# Designing a nanobody against a Bacillaceae serine/threonine protein kinase

The surface this nanobody covers on its target, a Bacillaceae serine/threonine protein kinase, is largely helical, with adjoining loops and a short stretch of strand. It mixes lysines with aromatic and small polar residues.

Target sequence: MNAHVERAIKSLQLKYTIIGNGKNRIVFDLKNGYVLKVALNNWGMKSNKKEYKLFFNSPSHIQKHLCPVIESGYGWIIMKKMTQKIPSDKEYDKKISQLIKIFKENGIEPKDIKEKNLALSETGDFIVIDYGNFIVTGD

Starting nanobody: QLQLVESGGGLVQAGGSMRLSCAASGTISDFYVGWHRQAPGKQRELVAKIKGGRTFYDDSVKGRFTISRDNTKNTVYLQMNSLKVEDTAVYYCAALDDNAIDGLYWGQGTQVTVSS

Folding the sequences together gives this model.
């Protein structure tokens, strides 16, 4: 197990189930409505920073489309676990195009805007689950 | 470890004014510094931020709130005018060192309560 992962688990004393294992981060279901993302390398560290920077520093009309960041520490980030799937209907492509437009108009180049990286908020907005690879003008 | 301490909060009548201060324990001149607020049952949201000479304001406060900084005192201010009941929240100062891997720092928060 990567040293960053072991440190996060031990320091937070967490009950967990692994739900994702990517190249740069591993994702744990904390069984309490949240997920833990632990960086495996420097790219994972950059992804974690991008997510907490974007979530907290974006205006509210952008923030509502981002999976909420709850807390962060060295090598890890805690985010809300998104469980509501987006509807697969004829407005899907229109809503995706609108979401991409909103980000671009605000200086954000979104990546991986597809069904498995999206969830539905309680207010009916599309939420991006993983935005650690978004590109921000002026960064 | 950078520390941020907010002050200036309290009770104010609608239409009134209030100035919040955020004192930093070290140099923040190159940081994004901002004010965020959290009303009961809501997510913490950005109100205003400043980096260098550039400022940003959320639409809900534009024209009423002004963020400023005094780098000689390592202090950031939020002047709040024409206060509304919906501005009631805990206000947090935040500083982000864009060059650090985990360079996000928060104050403890100060309560602002706007009564009708």
């Amino acid at each position: 197990m990567n040293a960053h992962v072991e440190r996060a688990i031990k320091s937070l004393q967490l009950k967990y189930t692994i739900i994702g294992n990517g190249k740069n981060r591993i994702v744990f279901d904390l069984k309490n409505g949240y997920v833990l993302k632990v960086a495996l390398n420097n790219w994972g560290m950059k992804s974690n920073k991008k997510e907490y920077k974007l979530f907290f520093n974006s205006p509210s009309h952008i923030q509502k489309h981002l999976c909420p960041v709850i807390e962060s520490g060295y090598g890890w980030i805690i985010m809300k676990k998104m469980t509501q799937k987006i509807p697969s209907d004829k407005e899907y492509d229109k809503k995706i195009s609108q979401l991409i437009k909103i980000f671009k108009e605000n200086g954000i180049e979104p990546k991986d805007i597809k069904e498995k990286n999206l969830a539905l908020s309680e207010t009916g907005d599309f939420i991006v689950i993983d935005y650690g690879n978004f590109i921000v003008t002026g960064d | 470890q950078l520390q941020l301490v907010e002050s200036g909060g309290g009770l104010v009548q609608a239409g009134g004014s209030m100035r919040l201060s955020c004192a930093a324990s070290g140099t923040i001149s190159d940081f994004y510094v901002g004010w965020h607020r959290q009303a009961p049952g809501k997510q913490r949201e950005l109100v205003a931020k400043i980096k260098g000479g550039r400022t940003f304001y959320d639409d809900s406060v534009k024209g009423r709130f002004t963020i400023s900084r005094d780098n000689t005192k390592n202090t950031v201010y939020l002047q709040m005018n024409s206060l509304k009941v919906e501005d009631t929240a805990v206000y947090y100062c935040a500083a982000l060192d864009d060059n650090a891997i985990d360079g996000l720092y928060w104050g403890q928060g100060t309560q602002v309560t706007v009564s009708s």

Numbering runs sequentially along each chain, without an antibody scheme. Initially, the binder's CDR3 loop lies against target Lys49, Tyr52, Lys53 and Phe56, its CDR2 meets target Asn57, Pro59 and Ser60, and framework residues add further contacts.

All structures and outcomes here are computed, not measured. Each trial is compared with the parent sequence, the best design so far.

Trial 1. Here's the takeaway for A100W: predicted binding deteriorates. In the parent sequence, the backbone of CDR3 Ala100 hydrogen-bonds to target Lys49. With tryptophan, the binder cannot be placed reliably, perhaps because the bulky ring does not fit so close to the helix.

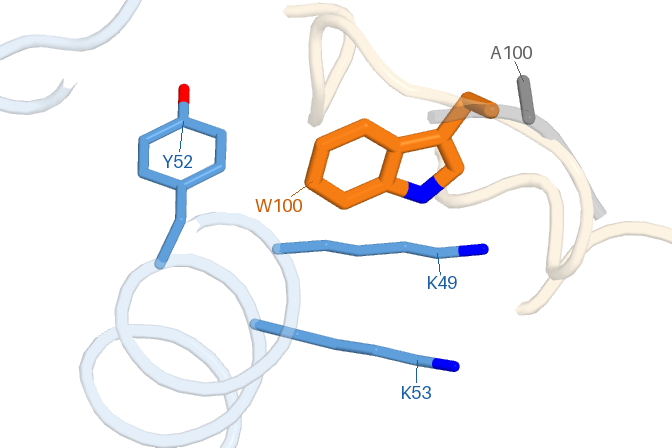
A100W beside target Lys49, Tyr52 and Lys53, with the old side chain gray, the new one orange and target residues blue. The close-ups each come from a single predicted structure, whose polar contacts are dashed; the text goes by what most predictions agree on, which may be fewer bonds.

Trial 2. The D102E variant's predicted engagement with the target fades. CDR3 Asp102 rests against target Tyr74. Glutamate keeps the charge and adds just a methylene group, yet no dependable binding arrangement emerges, so the contacts cannot explain the loss.

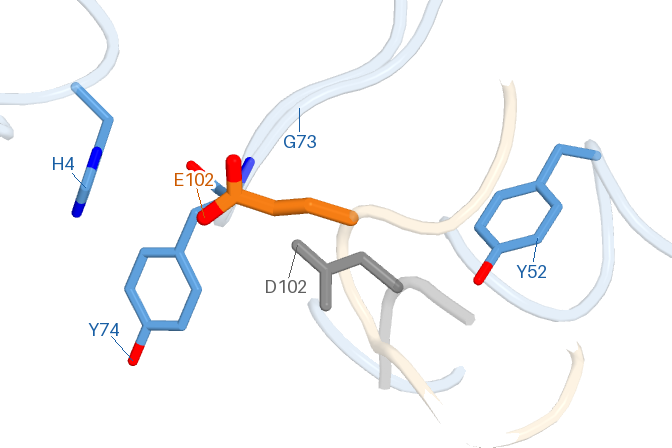
D102E with target His4, Tyr52, Gly73 and Tyr74.

Trial 3. When you put D97I into the binder, predicted affinity falls. CDR3 Asp97 only grazes target Lys49, and the variant's placement is uncertain. Aspartate may help shape the loop in a way that branched, nonpolar isoleucine cannot.

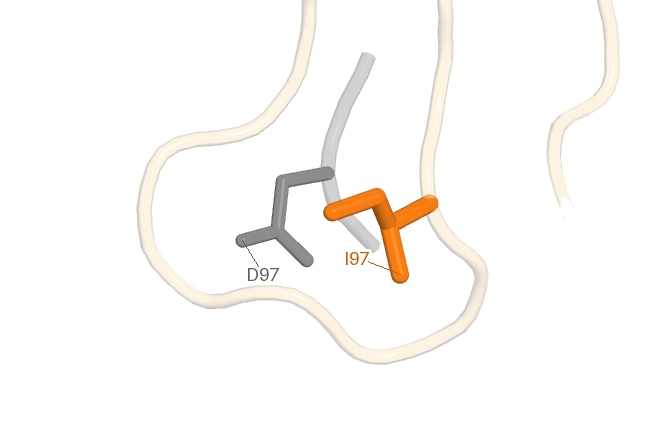
D97I, with no target residue near enough to draw.

Trial 4. The takeaway for L104V is that predicted binding deteriorates sharply. CDR3 Leu104 nestles against target Tyr52 and Phe56, whereas the valine variant finds no convincing position. Valine is also hydrophobic, but is probably too short to reach across these rings.

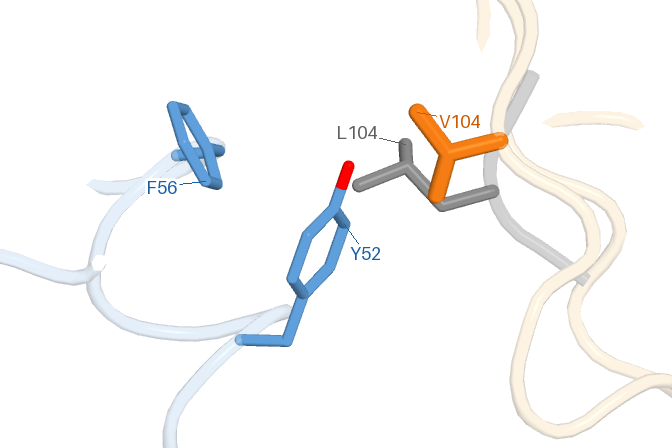
L104V with target Tyr52 and Phe56.

Trial 5. The A100G variant's engagement is expected to fade markedly. Glycine could in principle keep the backbone hydrogen bond from binder Ala100 to target Lys49, but the modelled complex becomes unreliable. Extra loop flexibility is a plausible cause. The starting design remains the parent sequence.

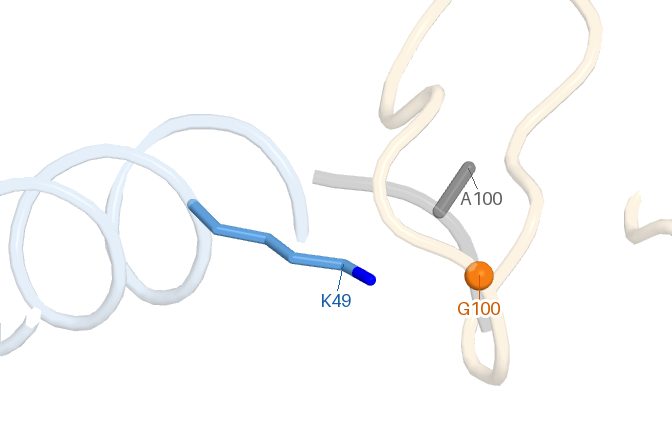
A100G with target Lys49.

Trial 6. When you put F56L/D102E into the binder, predicted affinity rises. In CDR2, Leu56 takes over phenylalanine's contact with target Pro59, while CDR3 Glu102 stays against target Tyr74. Framework Leu46 also gains contact with target Ser58. Since D102E alone fares worse, leucine appears to make the difference, perhaps by fitting the proline better, although it is never tested without D102E. Both substitutions enter the parent sequence.

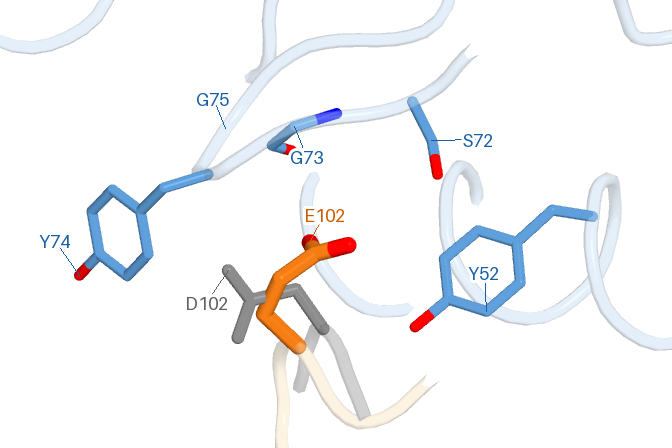
D102E with target Tyr52, Ser72, Gly73, Tyr74 and Gly75.

Trial 7. Here's the takeaway for D58S/E102G: modelled binding deteriorates. CDR2 Asp58 hydrogen-bonds to the backbone and side chain of target Ser60, but the shorter Ser58 keeps no consistent contact. The binder sits differently, with Gly102 away from target Tyr74 and just brushing target Gln98. Either substitution could be responsible, and neither is kept.

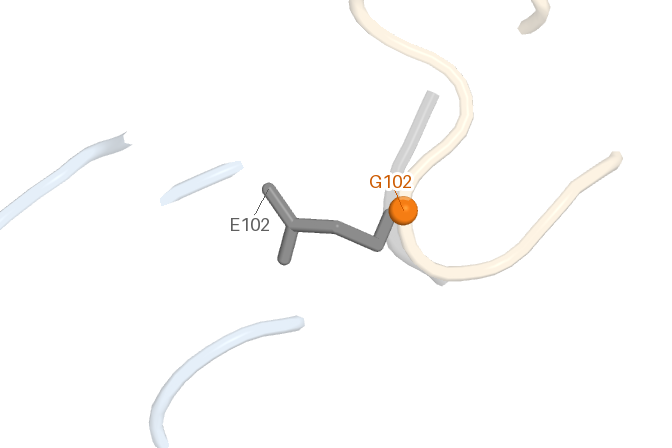
E102G, with the old binder overlaid on the new pose and no target residue near enough to draw.

Trial 8. The A100G variant's predicted engagement fades on this parent sequence too. Binder Gly100 keeps the backbone hydrogen bond to target Lys49, but its neighbours let go: Asp97 loses its backbone bond to that lysine, Ile101 leaves target Met45, and Glu102 leaves target Tyr74. This suggests that alanine steadies the surrounding loop, and Ala100 stays.

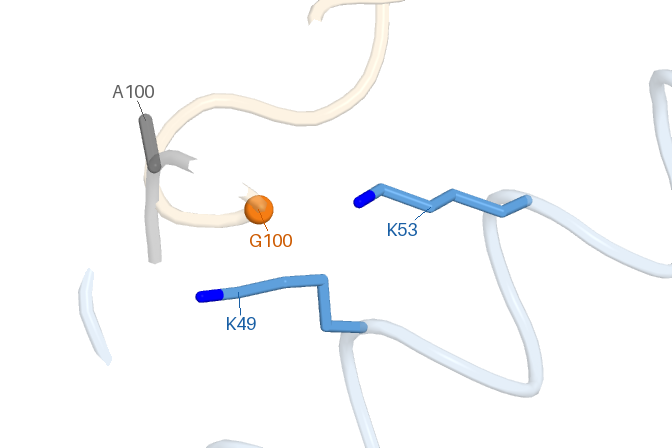
A100G with target Lys49 and Lys53.

Trial 9. When you put I101Y into the binder, predicted affinity rises substantially. CDR3 Ile101 touches target Met45 and makes a backbone hydrogen bond to target Tyr52. Tyr101 instead spreads across target Met45, Lys46, Lys49 and Tyr74, where a broad ring probably suits the methionine, the lysines' hydrocarbon stems and the neighbouring aromatic. Binder Leu96 gains packing with target Tyr52, binder Asp98 a salt bridge to target Lys49, and binder Leu104 a backbone hydrogen bond to target Ser72. Although binder Asp97 loses its bond to target Lys49 and binder Glu102 leaves target Tyr74, I101Y joins the parent sequence.

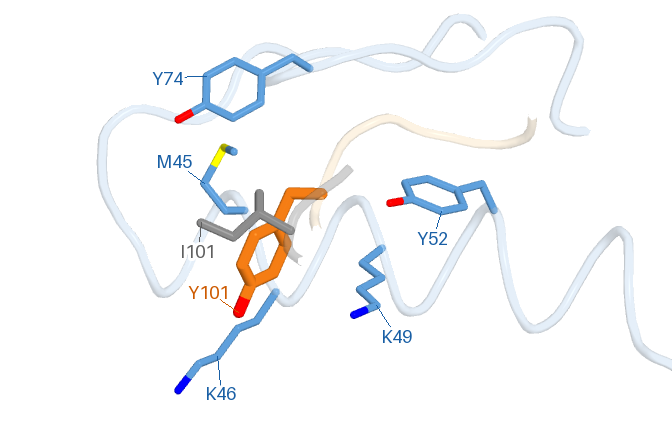
I101Y with target Met45, Lys46, Lys49, Tyr52 and Tyr74.

Trial 10. For L104S, the takeaway is a steep deterioration in predicted binding. Binder Leu104 covers target Tyr52 and Phe56 and bonds through its backbone to target Ser72; small, polar serine merely skims target Tyr52 and Lys53. The binder shifts: its Leu96 trades target Tyr52 and Lys53 for Asn57, its Tyr32 leaves target Lys53, and its Trp106 gains a hydrogen bond to target Tyr52. The new contacts apparently cannot replace leucine's hydrophobic fit.

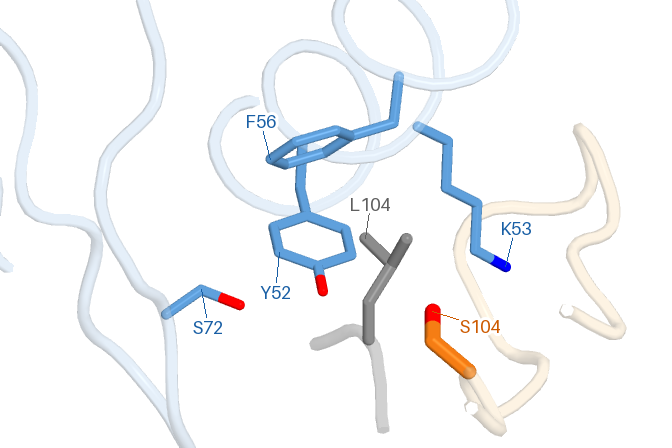
L104S with target Tyr52, Lys53, Phe56 and Ser72.

Trial 11. The Y101A variant's engagement is predicted to fade. Binder Ala101 makes only glancing contact with target Met45, Lys49 and Tyr52, and binder Leu104 loses its bond to target Ser72. Binder Asp97 regains its bond to target Lys49, and binder Glu102 settles against target Gly73 and Tyr74, but these seem a poor exchange for the ring's packing.

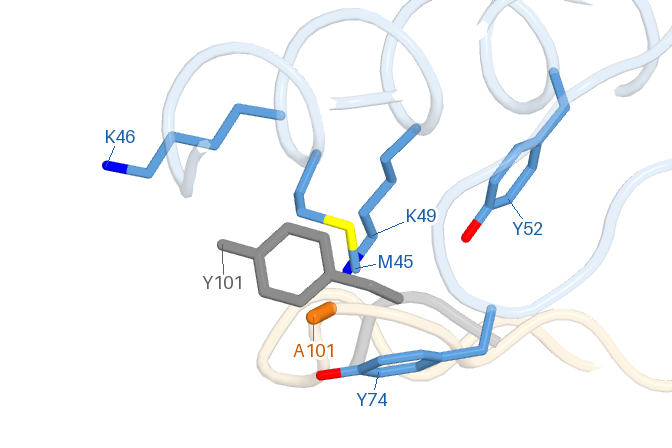
Y101A with target Met45, Lys46, Lys49, Tyr52 and Tyr74.

Trial 12. When you put K49A/G103L into the binder, computed affinity falls steeply. The binder's own Lys49, in CDR2, lies against target Asn57 and hydrogen-bonds to its backbone, while the backbone of CDR3 Gly103 bonds to target Tyr52. The variant has no trustworthy placement. Alanine removes lysine's amino group and leucine may crowd the loop, but their effects cannot be separated.

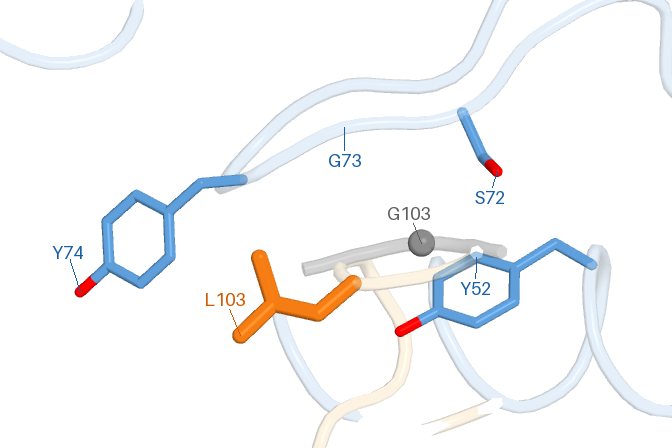
G103L overlaid on the earlier design's pose, with target Tyr52, Ser72, Gly73 and Tyr74.

Trial 13. Here's the takeaway for D98Q/N99W: predicted binding deteriorates greatly. CDR3 Asp98 forms salt bridges with target Lys49 and Lys53 and a backbone hydrogen bond to the former, which binder Asn99 scarcely reaches. How the variant would sit is unresolved. Losing the negative charge could explain the result, as could adding tryptophan's bulk.

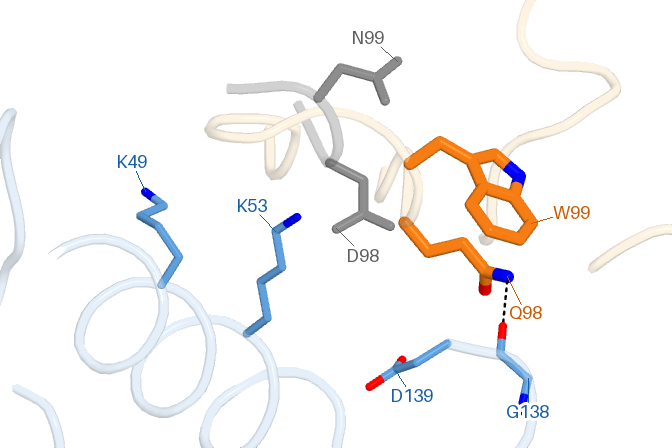
D98Q/N99W with target Lys49, Lys53, Gly138 and Asp139.

Trial 14. The Y101F/L104I variant's modelled engagement fades. Binder Phe101, lacking the hydroxyl, contacts target Gly73 and Tyr74 but leaves Met45, Lys46 and Lys49. Binder Ile104 contacts target Tyr52 and Lys53, giving up Phe56 and the bond to Ser72. Framework Gln43 also loses its hydrogen bond to target Gln63. Both substitutions look conservative, yet the packing changes at each, and neither can be blamed alone.

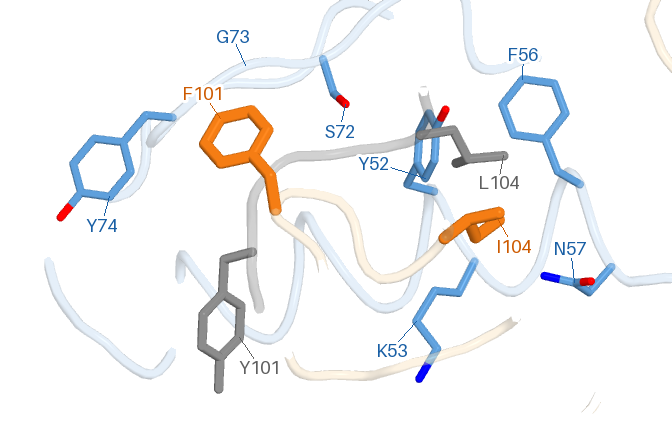
Y101F/L104I with target residues including Tyr52, Lys53, Phe56, Gly73 and Tyr74.

Trial 15. When you put D97E/G103H into the binder, expected affinity falls sharply. Binder Asp97 has only marginal contact with target Lys49, whereas the backbone of binder Gly103 bonds to target Tyr52. No credible complex emerges. As in trial 12, a side chain at position 103 may obstruct close approach, but the accompanying substitution leaves that unproven.

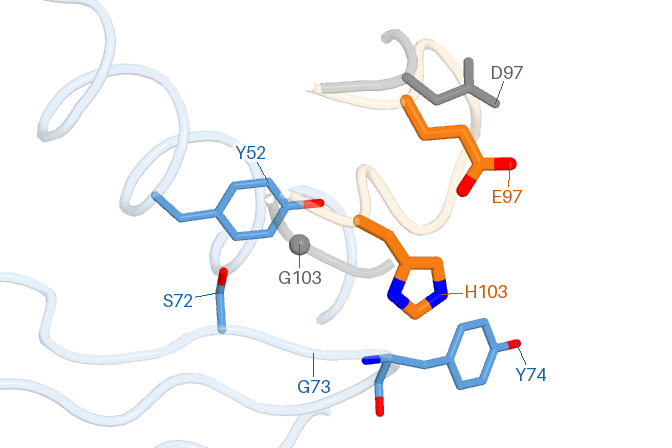
D97E/G103H overlaid on the earlier design's pose, with target Tyr52, Ser72, Gly73 and Tyr74.

The best design overall comes from trial 9 and carries F56L/I101Y/D102E. It is predicted to bind far better than the start, with a confidently modelled interface.

Final nanobody: QLQLVESGGGLVQAGGSMRLSCAASGTISDFYVGWHRQAPGKQRELVAKIKGGRTLYDDSVKGRFTISRDNTKNTVYLQMNSLKVEDTAVYYCAALDDNAYEGLYWGQGTQVTVSS

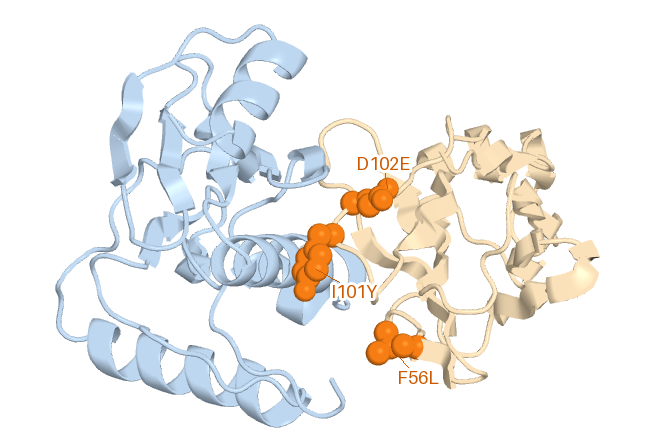
The whole final complex, with the target pale blue, the binder pale orange and side chains that differ from the start as orange spheres.

Against this target, the predictions favor a CDR3 fitted closely to the helical surface. They prefer tyrosine at binder position 101, spanning target Met45, Lys46, Lys49 and Tyr74, and leucine at 104, covering target Tyr52 and Phe56. At binder position 100, alanine does better than glycine or tryptophan. In CDR2, leucine at 56 is favored against target Pro59, at least alongside binder Glu102.

On the weaker evidence of paired substitutions, the predictions also favor keeping the binder's acidic Asp98 beside the target lysines, its compact Gly103 beside target Tyr52, and its hydrogen-bonding Lys49 and Asp58 at target Asn57 and Ser60. They argue against shrinking binder residue 101, making 104 shorter or polar, and assuming that a residue with little contact, such as binder Asp97, is free to change.